Designing a minibinder against a MazEF toxin from Ilumatobacter

A lone tryptophan sits beside a proline in an aspartate-rich loop of our target, the mRNA-degrading endonuclease toxin of an Ilumatobacter MazEF toxin-antitoxin module. The site takes in this loop, a short strand and a helix bearing alanines and arginines.

The target sequence: MDVGDVYDADLNEDRRRRVLVISPARFNRLAGRAVVIPEQHGSPDDVLDPWRVVVDDTVYAVDHVRSVPAERLLKLIDRAPAAAVNTIRRAMRAIT

The starting minibinder, 81 residues long: MSKKILKRIKKSAKKLVKEYPEFKKYFDIEVKKNGLTVRKKKKPETNRIMAKLQEKADSINEDLAEVIFNAHVYGEKTVSN

Structure prediction before any mutation:
Amino acid sequence: MDVGDVYDADLNEDRRRRVLVISPARFNRLAGRAVVIPEQHGSPDDVLDPWRVVVDDTVYAVDHVRSVPAERLLKLIDRAPAAAVNTIRRAMRAIT
Amino acid sequence: MSKKILKRIKKSAKKLVKEYPEFKKYFDIEVKKNGLTVRKKKKPETNRIMAKLQEKADSINEDLAEVIFNAHVYGEKTVSN
């Protein structure tokens, strides 16, 4: 798993959630973990906080960033475009 | 930042306003000899609108896209040399 990968993930909830990986593959292998941004419920057509970033109709909550064990990433389902990853990283830089 | 990088950001800002005039609905750009400031004028109505603004700005100049994003979050952002 690498930066920009979108996984179906088990976050100990009733349903699996889509997560965007923002940590590089080298770190993920060394740590056995990934730093991820989870999706949130809501429409990309809503007025949301700036740190809620829209990618293809999915809203990612950058302020909910977390580290998860690699085994929680169940299935690779997509790869985010480079521009979307750049915006997510900008949001991370802006709030840290 | 270097004078060269700042000059490129200023050029990119002119290009963005020309190619995507809707940008000026949400942000103002103030250009000075030694700097550039982006100020949020009006909050984009949806985060999809902001995603479009970021995509367009990023295609022109990634540094400019970052200045705009910070202005979106904090109200304004200045870069200077």

All structures and binding effects here are computed predictions, with no experiment behind them. The binder meets the target mainly through its third and fourth helices. Each step changes the best design so far, which I call the baseline.

Step 1 changes Arg48 to Tyr and Val73 to Asp. Arg48, in helix 3, lies against target Pro44 and forms salt bridges with target Asp45 and Asp57, while Val73, in helix 4, rests on target Pro50. The variant is expected to be a weaker binder. It cannot be placed reliably on the target, but removing a positive charge and adding a negative one probably suits this acidic region poorly.

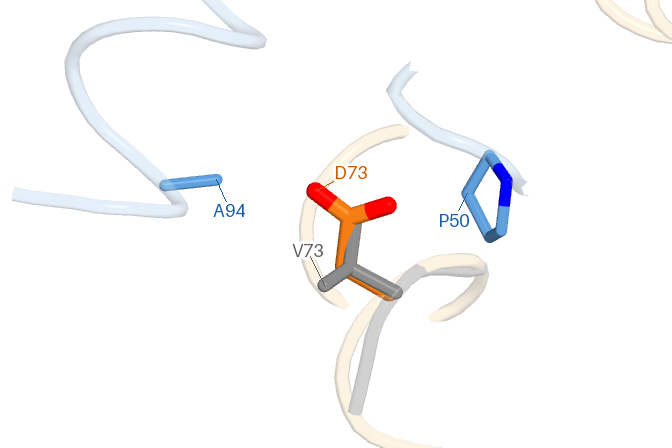
Val73 to Asp, overlaid on the earlier pose near target Pro50 and Ala94, with the old side chain gray, the new one orange and target residues blue. Here and below, any dashes link polar atoms that lie close in one sampled model; only those that persist from model to model count as bonds in the text.

Step 2 changes Gln54 to Leu and Asp58 to Trp in helix 3, and Tyr74 to Leu in helix 4. Gln54 hydrogen-bonds to target Arg90, Asp58 engages target Asn86 and Arg90, and Tyr74 touches target Ala94 and bonds to its backbone. We expect a weaker binder, with no dependable pose. Losing polar partners for the target helix is a plausible cause.

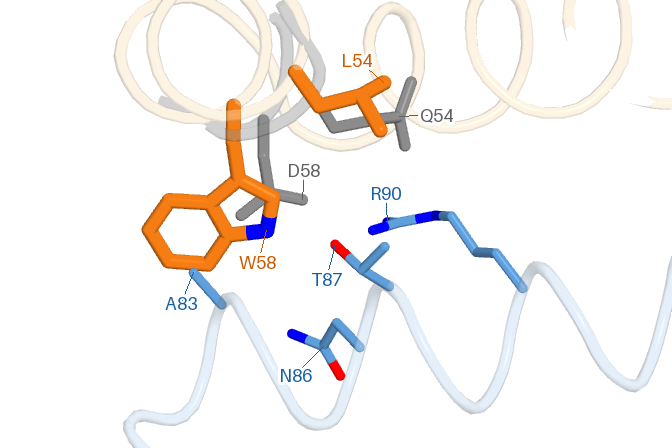
Asp58 to Trp and Gln54 to Leu, with target Ala83, Asn86, Thr87 and Arg90.

Step 3 changes His72 to Arg, where helix 4 leans on target Pro50. This is expected to be a much stronger binder and becomes the baseline. The arginine keeps the proline contact, binder Glu66 gains a salt bridge to target Arg90, and binder Asn47 slips off target Leu48. Positive charge near the acidic loop may help, though the contacts hardly explain so large a gain.

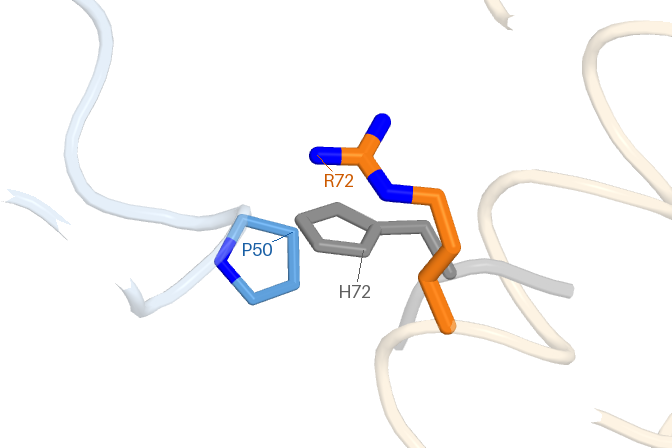
His72 to Arg beside target Pro50.

Step 4 changes Arg48 to Ile and, in helix 4, Glu62 to Val and Glu66 to Ala. Arg48 pairs with target Asp45, the Glu62 backbone bonds to target Arg90, and Glu66 pairs with target Arg90 and Arg93. A much weaker binder is expected. The pose is uncertain, but stripping salt bridges from both ends of the interface is the likely problem.

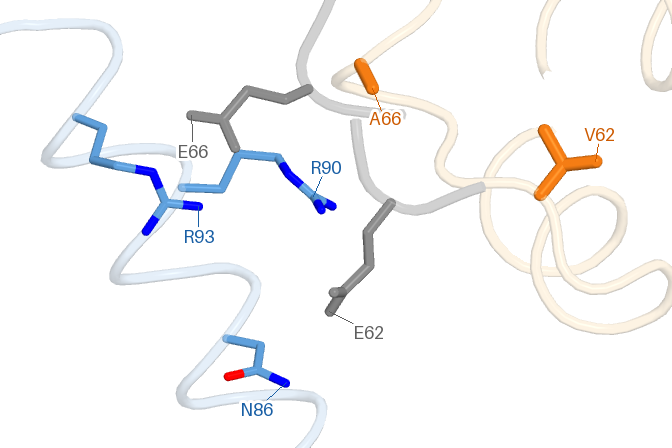
Glu66 to Ala and Glu62 to Val, overlaid on the earlier pose with target Asn86, Arg90 and Arg93.

Step 5 changes Glu45 to Leu, Gln54 to Met and Val73 to Tyr. Glu45, in the loop before helix 3, grazes target Leu48, Gln54 now only brushes target Arg90, and Val73 sits on target Pro50 and Trp51. The result is expected to be a stronger binder, and all three changes carry forward. Leu45 and Met54 make only light contact, whereas Tyr73 keeps the valine's partners and reaches target Ala94. Binder Thr46 and Asn47 also gain contacts with the target loop, although binder Glu66 and Phe69 lose some of theirs. A ring spanning the target's loop and helix is an appealing explanation, but this step does not isolate it.

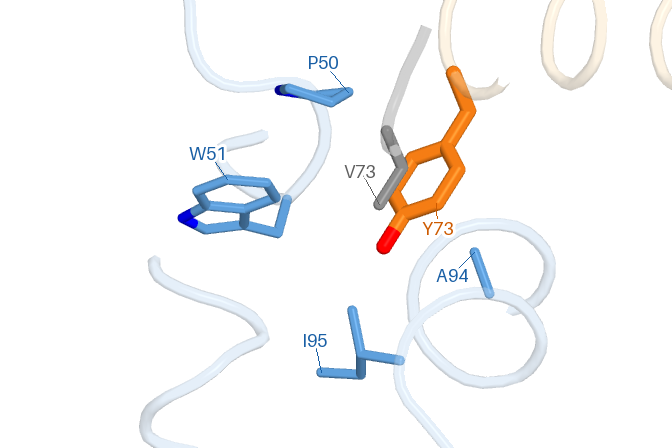
Val73 to Tyr among target Pro50, Trp51, Ala94 and Ile95.

Step 6 changes Met54 to Phe and Phe69 to Gln. Met54 skims the target helix, while Phe69, in helix 4, lies across target Thr87, Arg90 and Ala91. This should be a much weaker binder by prediction, and no trustworthy pose emerges. Glutamine probably covers that patch poorly, and the rigid ring at 54 may add a cost.

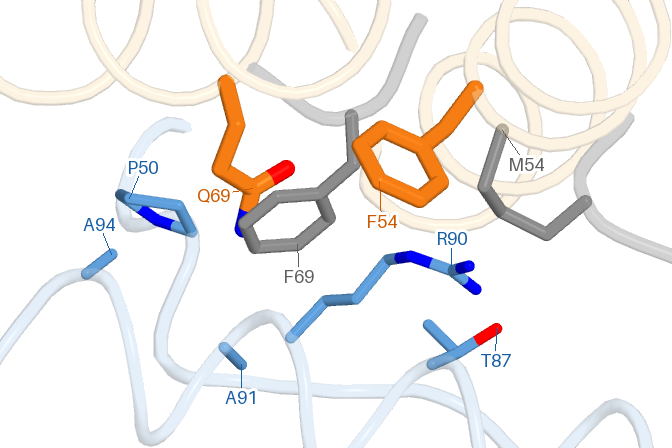
Phe69 to Gln and Met54 to Phe, with target Pro50, Thr87, Arg90, Ala91 and Ala94.

Step 7 changes Asn47 to Ser and Arg72 to His. Asn47, early in helix 3, bonds to the backbone of target Val47, Asp49 and Arg52, while Arg72 touches target Pro50 and bonds to the backbone of target Leu48. The pair is expected to give a stronger binder, which becomes the baseline. Ser47 keeps the bonds to target Val47 and Arg52, and His72 keeps only the proline contact. Binder Glu55 now meets target Ala83, and binder Phe69 regains target Pro50. Since arginine beat histidine earlier, I suspect the small serine lets the helices settle better, but it is not tested alone.

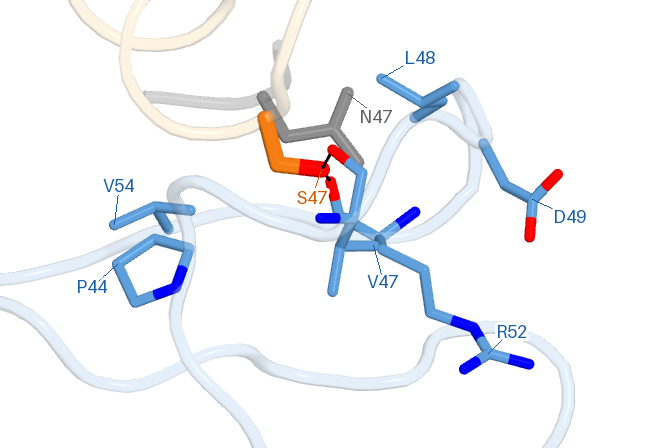
Asn47 to Ser, with target Pro44, Val47, Leu48, Asp49, Arg52 and Val54.

Step 8 changes Arg48 to Glu and Glu62 to Pro. Arg48 bridges target Asp45 and Asp57 and shares a backbone hydrogen bond with target Pro44, while the Glu62 backbone bonds to target Arg90. The expectation is a much weaker binder. Pro62 preserves its bond, but Glu48 only grazes target Asp45 and Val54. Charge repulsion is the likely reason, though proline may also strain helix 4.

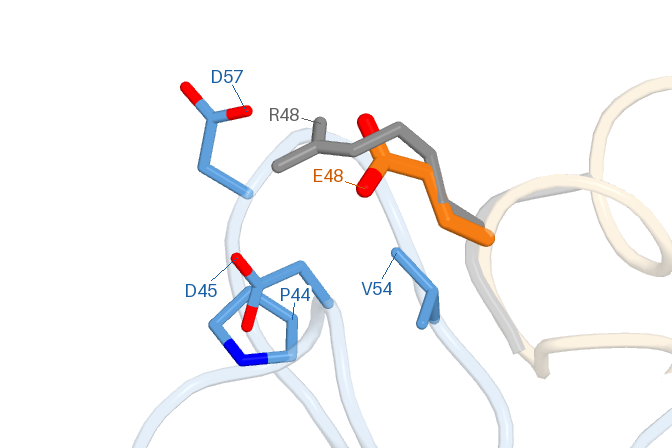
Arg48 to Glu, with target Pro44, Asp45, Val54 and Asp57.

Step 9 changes Ala51 to Glu and Glu55 to Arg in helix 3, along with Glu66 to Phe. Ala51 rests on target Val54, Glu55 on target Ala83, and Glu66 on target Arg90 while pairing with target Arg93. This variant is expected to be a weaker binder. Glu51 still meets the valine, Arg55 nearly loses the alanine, and Phe66 lies against both arginines. The missing salt bridge may matter, as may placing a charge against valine.

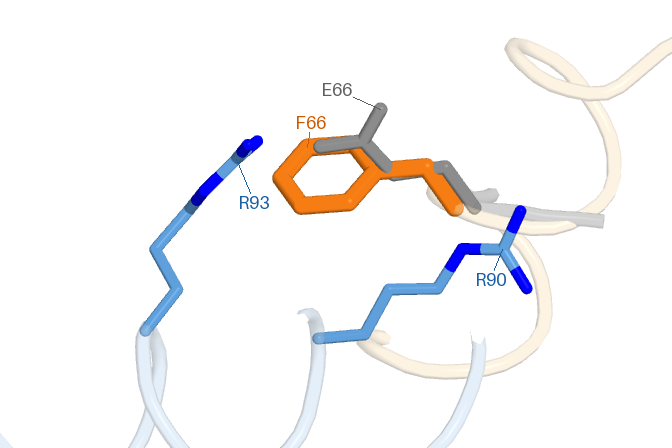
Glu66 to Phe beside target Arg90 and Arg93.

Step 10 changes only Asp58 to Gln. The aspartate touches target Ala83, hydrogen-bonds to target Asn86 and forms a salt bridge with target Arg90. We expect a much weaker binder. Gln58 hydrogen-bonds to target Thr87, Arg90 and the Ala83 backbone, and binder Glu62 and Glu66 take up salt bridges to that arginine. These new bonds apparently cannot replace a short, well-placed carboxylate.

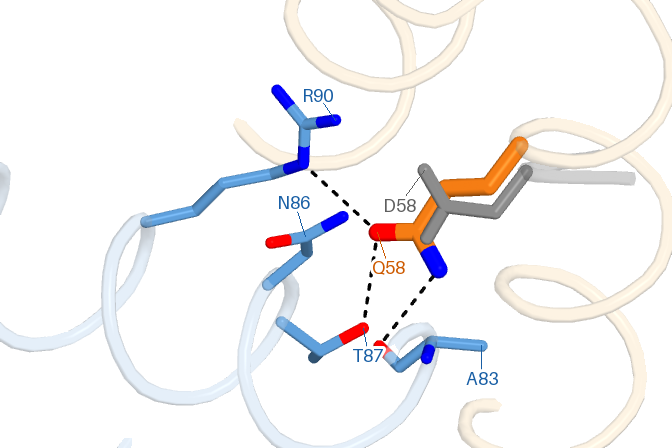
Asp58 to Gln, with target Ala83, Asn86, Thr87 and Arg90.

Step 11 changes Leu45 to Met and Asp58 to Glu. Leu45 brushes target Val47 and Leu48, and Asp58 links target Asn86 and Arg90. The outcome is expected to be a much weaker binder. Met45 stays peripheral, while Glu58 keeps the salt bridge but loses the hydrogen bond to the asparagine, and binder Met54 and Glu66 no longer pack against the arginine. Together with the glutamine result, this suggests that length matters at 58 even when charge is kept.

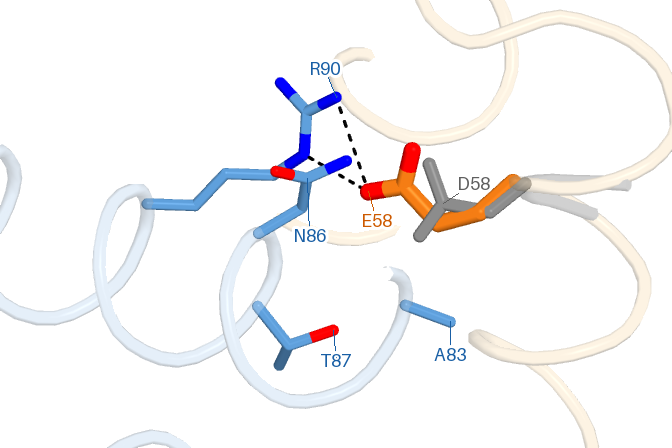
Asp58 to Glu, with target Ala83, Asn86, Thr87 and Arg90.

Step 12 changes Arg48 to Ala and Tyr73 to Arg. Arg48 holds target Asp45 and Asp57, while Tyr73 covers target Pro50, Trp51 and Ala94 and bonds to the alanine's backbone. A much weaker binder is predicted, without a credible pose. The lost salt bridges and lost aromatic packing could each contribute.

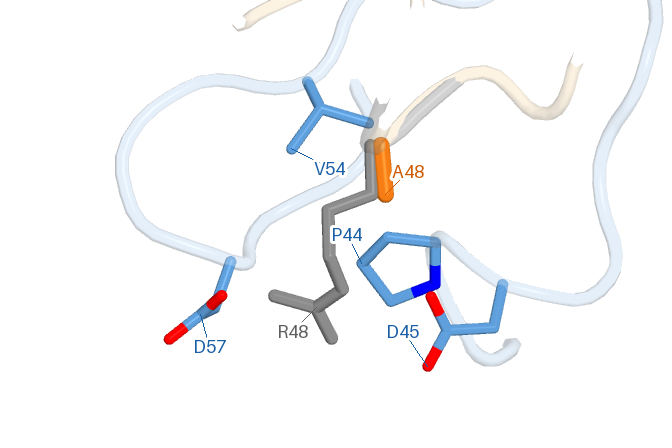
Arg48 to Ala, with target Pro44, Asp45, Val54 and Asp57.

Step 13 changes Pro44 to Ile and Thr46 to Ile in the binder's loop, plus Ala51 to Thr. Binder Pro44 grazes target Leu48, Thr46 lies on target Asp45 and Leu48, and Ala51 meets target Val54. This is expected to be a much weaker binder. Those contacts survive, and Thr51 adds a bond to the valine's backbone. However, binder Ser47 trades its bond to target Arg52 for one to Asp49, and binder Arg48 loses its backbone bond to target Pro44. The added bulk may nudge the start of helix 3 out of register.

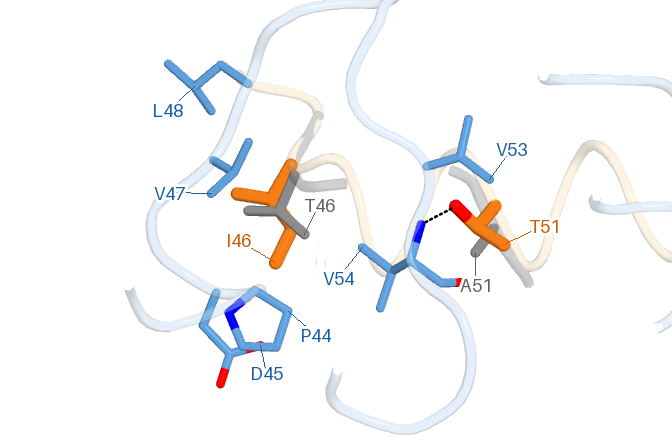
Thr46 to Ile and Ala51 to Thr, with target Pro44, Asp45, Val47, Leu48, Val53 and Val54.

Step 14 changes Ser47 to Val and Arg48 to Lys. The serine hydroxyl bonds to the backbone of target Val47 and Arg52, and the arginine pairs with target Asp45 and Asp57. The expectation is a weaker binder. The new valine packs in place but cannot make the hydroxyl's bonds, and the lysine pairs only with target Asp45. Either loss could be responsible, and lysine's single amine is probably less able than a broad guanidinium to span two acids.

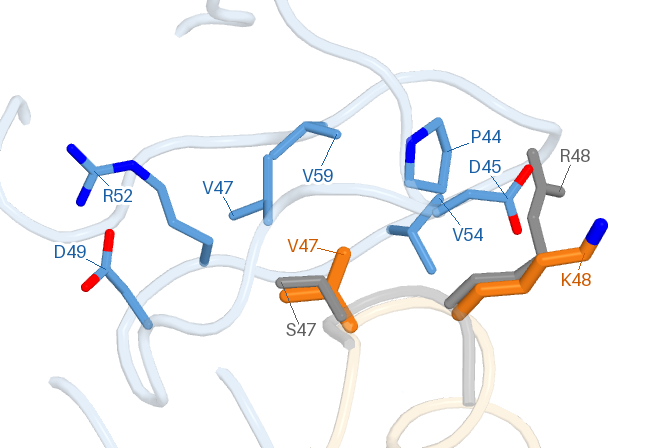
Ser47 to Val and Arg48 to Lys, with target Pro44, Asp45, Val47, Asp49, Arg52, Val54 and Val59.

Step 15 changes Ala65 to Val and Glu66 to Tyr in helix 4. Ala65 skims target Arg90, while Glu66 lies along it and pairs with target Arg93. The variant is expected to be a much weaker binder. Val65 reaches target Asn86, and Tyr66 touches target Arg90 but forms no salt bridge. Binder Asp58 and Glu62 also lose their bonds to that arginine, so the larger side chains seem to disrupt the surrounding polar network.

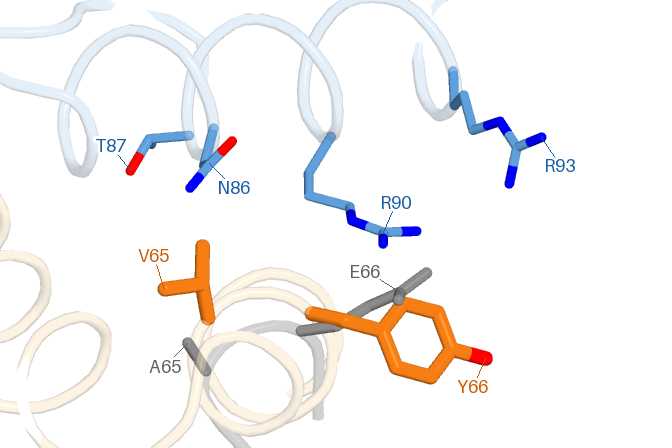
Glu66 to Tyr and Ala65 to Val, with target Asn86, Thr87, Arg90 and Arg93.

Step 16 changes Leu45 to Ile and Tyr73 to Val. Leu45 lightly touches target Val47 and Leu48, and Tyr73 spans target Pro50, Trp51 and Ala94. We expect a much weaker binder. Ile45 sits much as leucine does, but Val73 falls short of the alanine, which binder Phe69 and Tyr74 pick up instead. Helix 3 also loses packing on target Val54 and Ala83, suggesting that the tyrosine helps seat the whole binder.

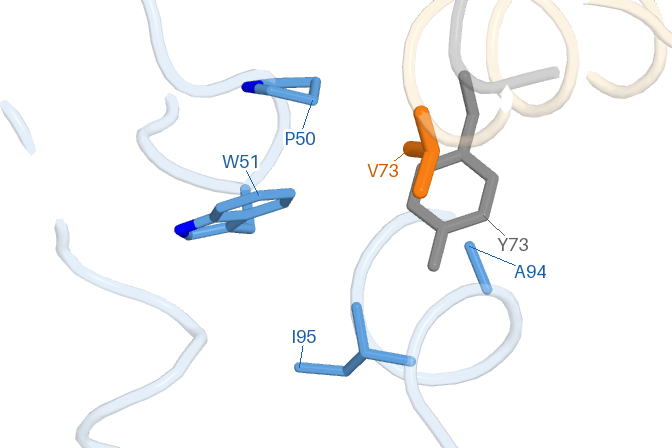
Tyr73 to Val among target Pro50, Trp51, Ala94 and Ile95.

The best design is therefore the baseline from step 7: MSKKILKRIKKSAKKLVKEYPEFKKYFDIEVKKNGLTVRKKKKPLTSRIMAKLMEKADSINEDLAEVIFNAHYYGEKTVSN

It carries Glu45 to Leu, Asn47 to Ser, Gln54 to Met and Val73 to Tyr, with position 72 back at histidine. It is expected to be a much stronger binder than the starting design, and its interface is modelled with confidence.

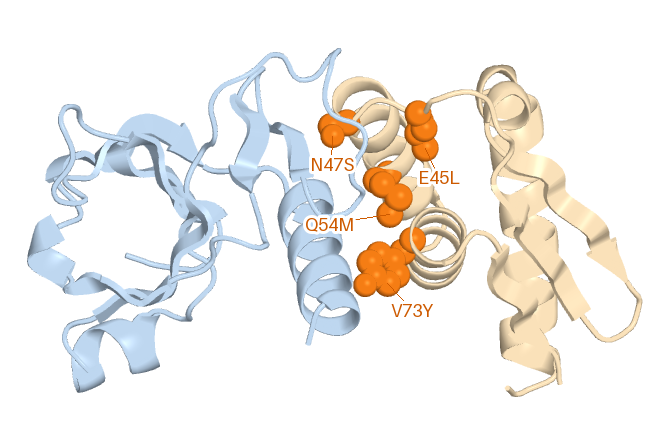
The final complex, with the target pale blue, the binder pale orange and side chains that differ from the start as orange spheres.

The predictions favor a binder that matches charge at both ends of the site and covers the nonpolar surface between. Facing the target's acidic loop, they prefer a small hydrogen-bonding residue at binder position 47, arginine at 48, and modest neighbors such as Thr46 and Ala51. Facing target Asn86, Arg90 and Arg93, they prefer the short aspartate at binder position 58 and glutamate at 66. In between, the binder's aromatic Phe69 and Tyr73 cover target Pro50, Trp51 and the helix alanines, while either histidine or arginine at 72 can rest on the proline. Most of these preferences come from combined changes, with Asp58 the most directly supported. The predictions argue against removing or reversing the paired charges, lengthening residue 58, replacing the rings at 69 and 73 with small or polar side chains, and adding bulk beside either polar network.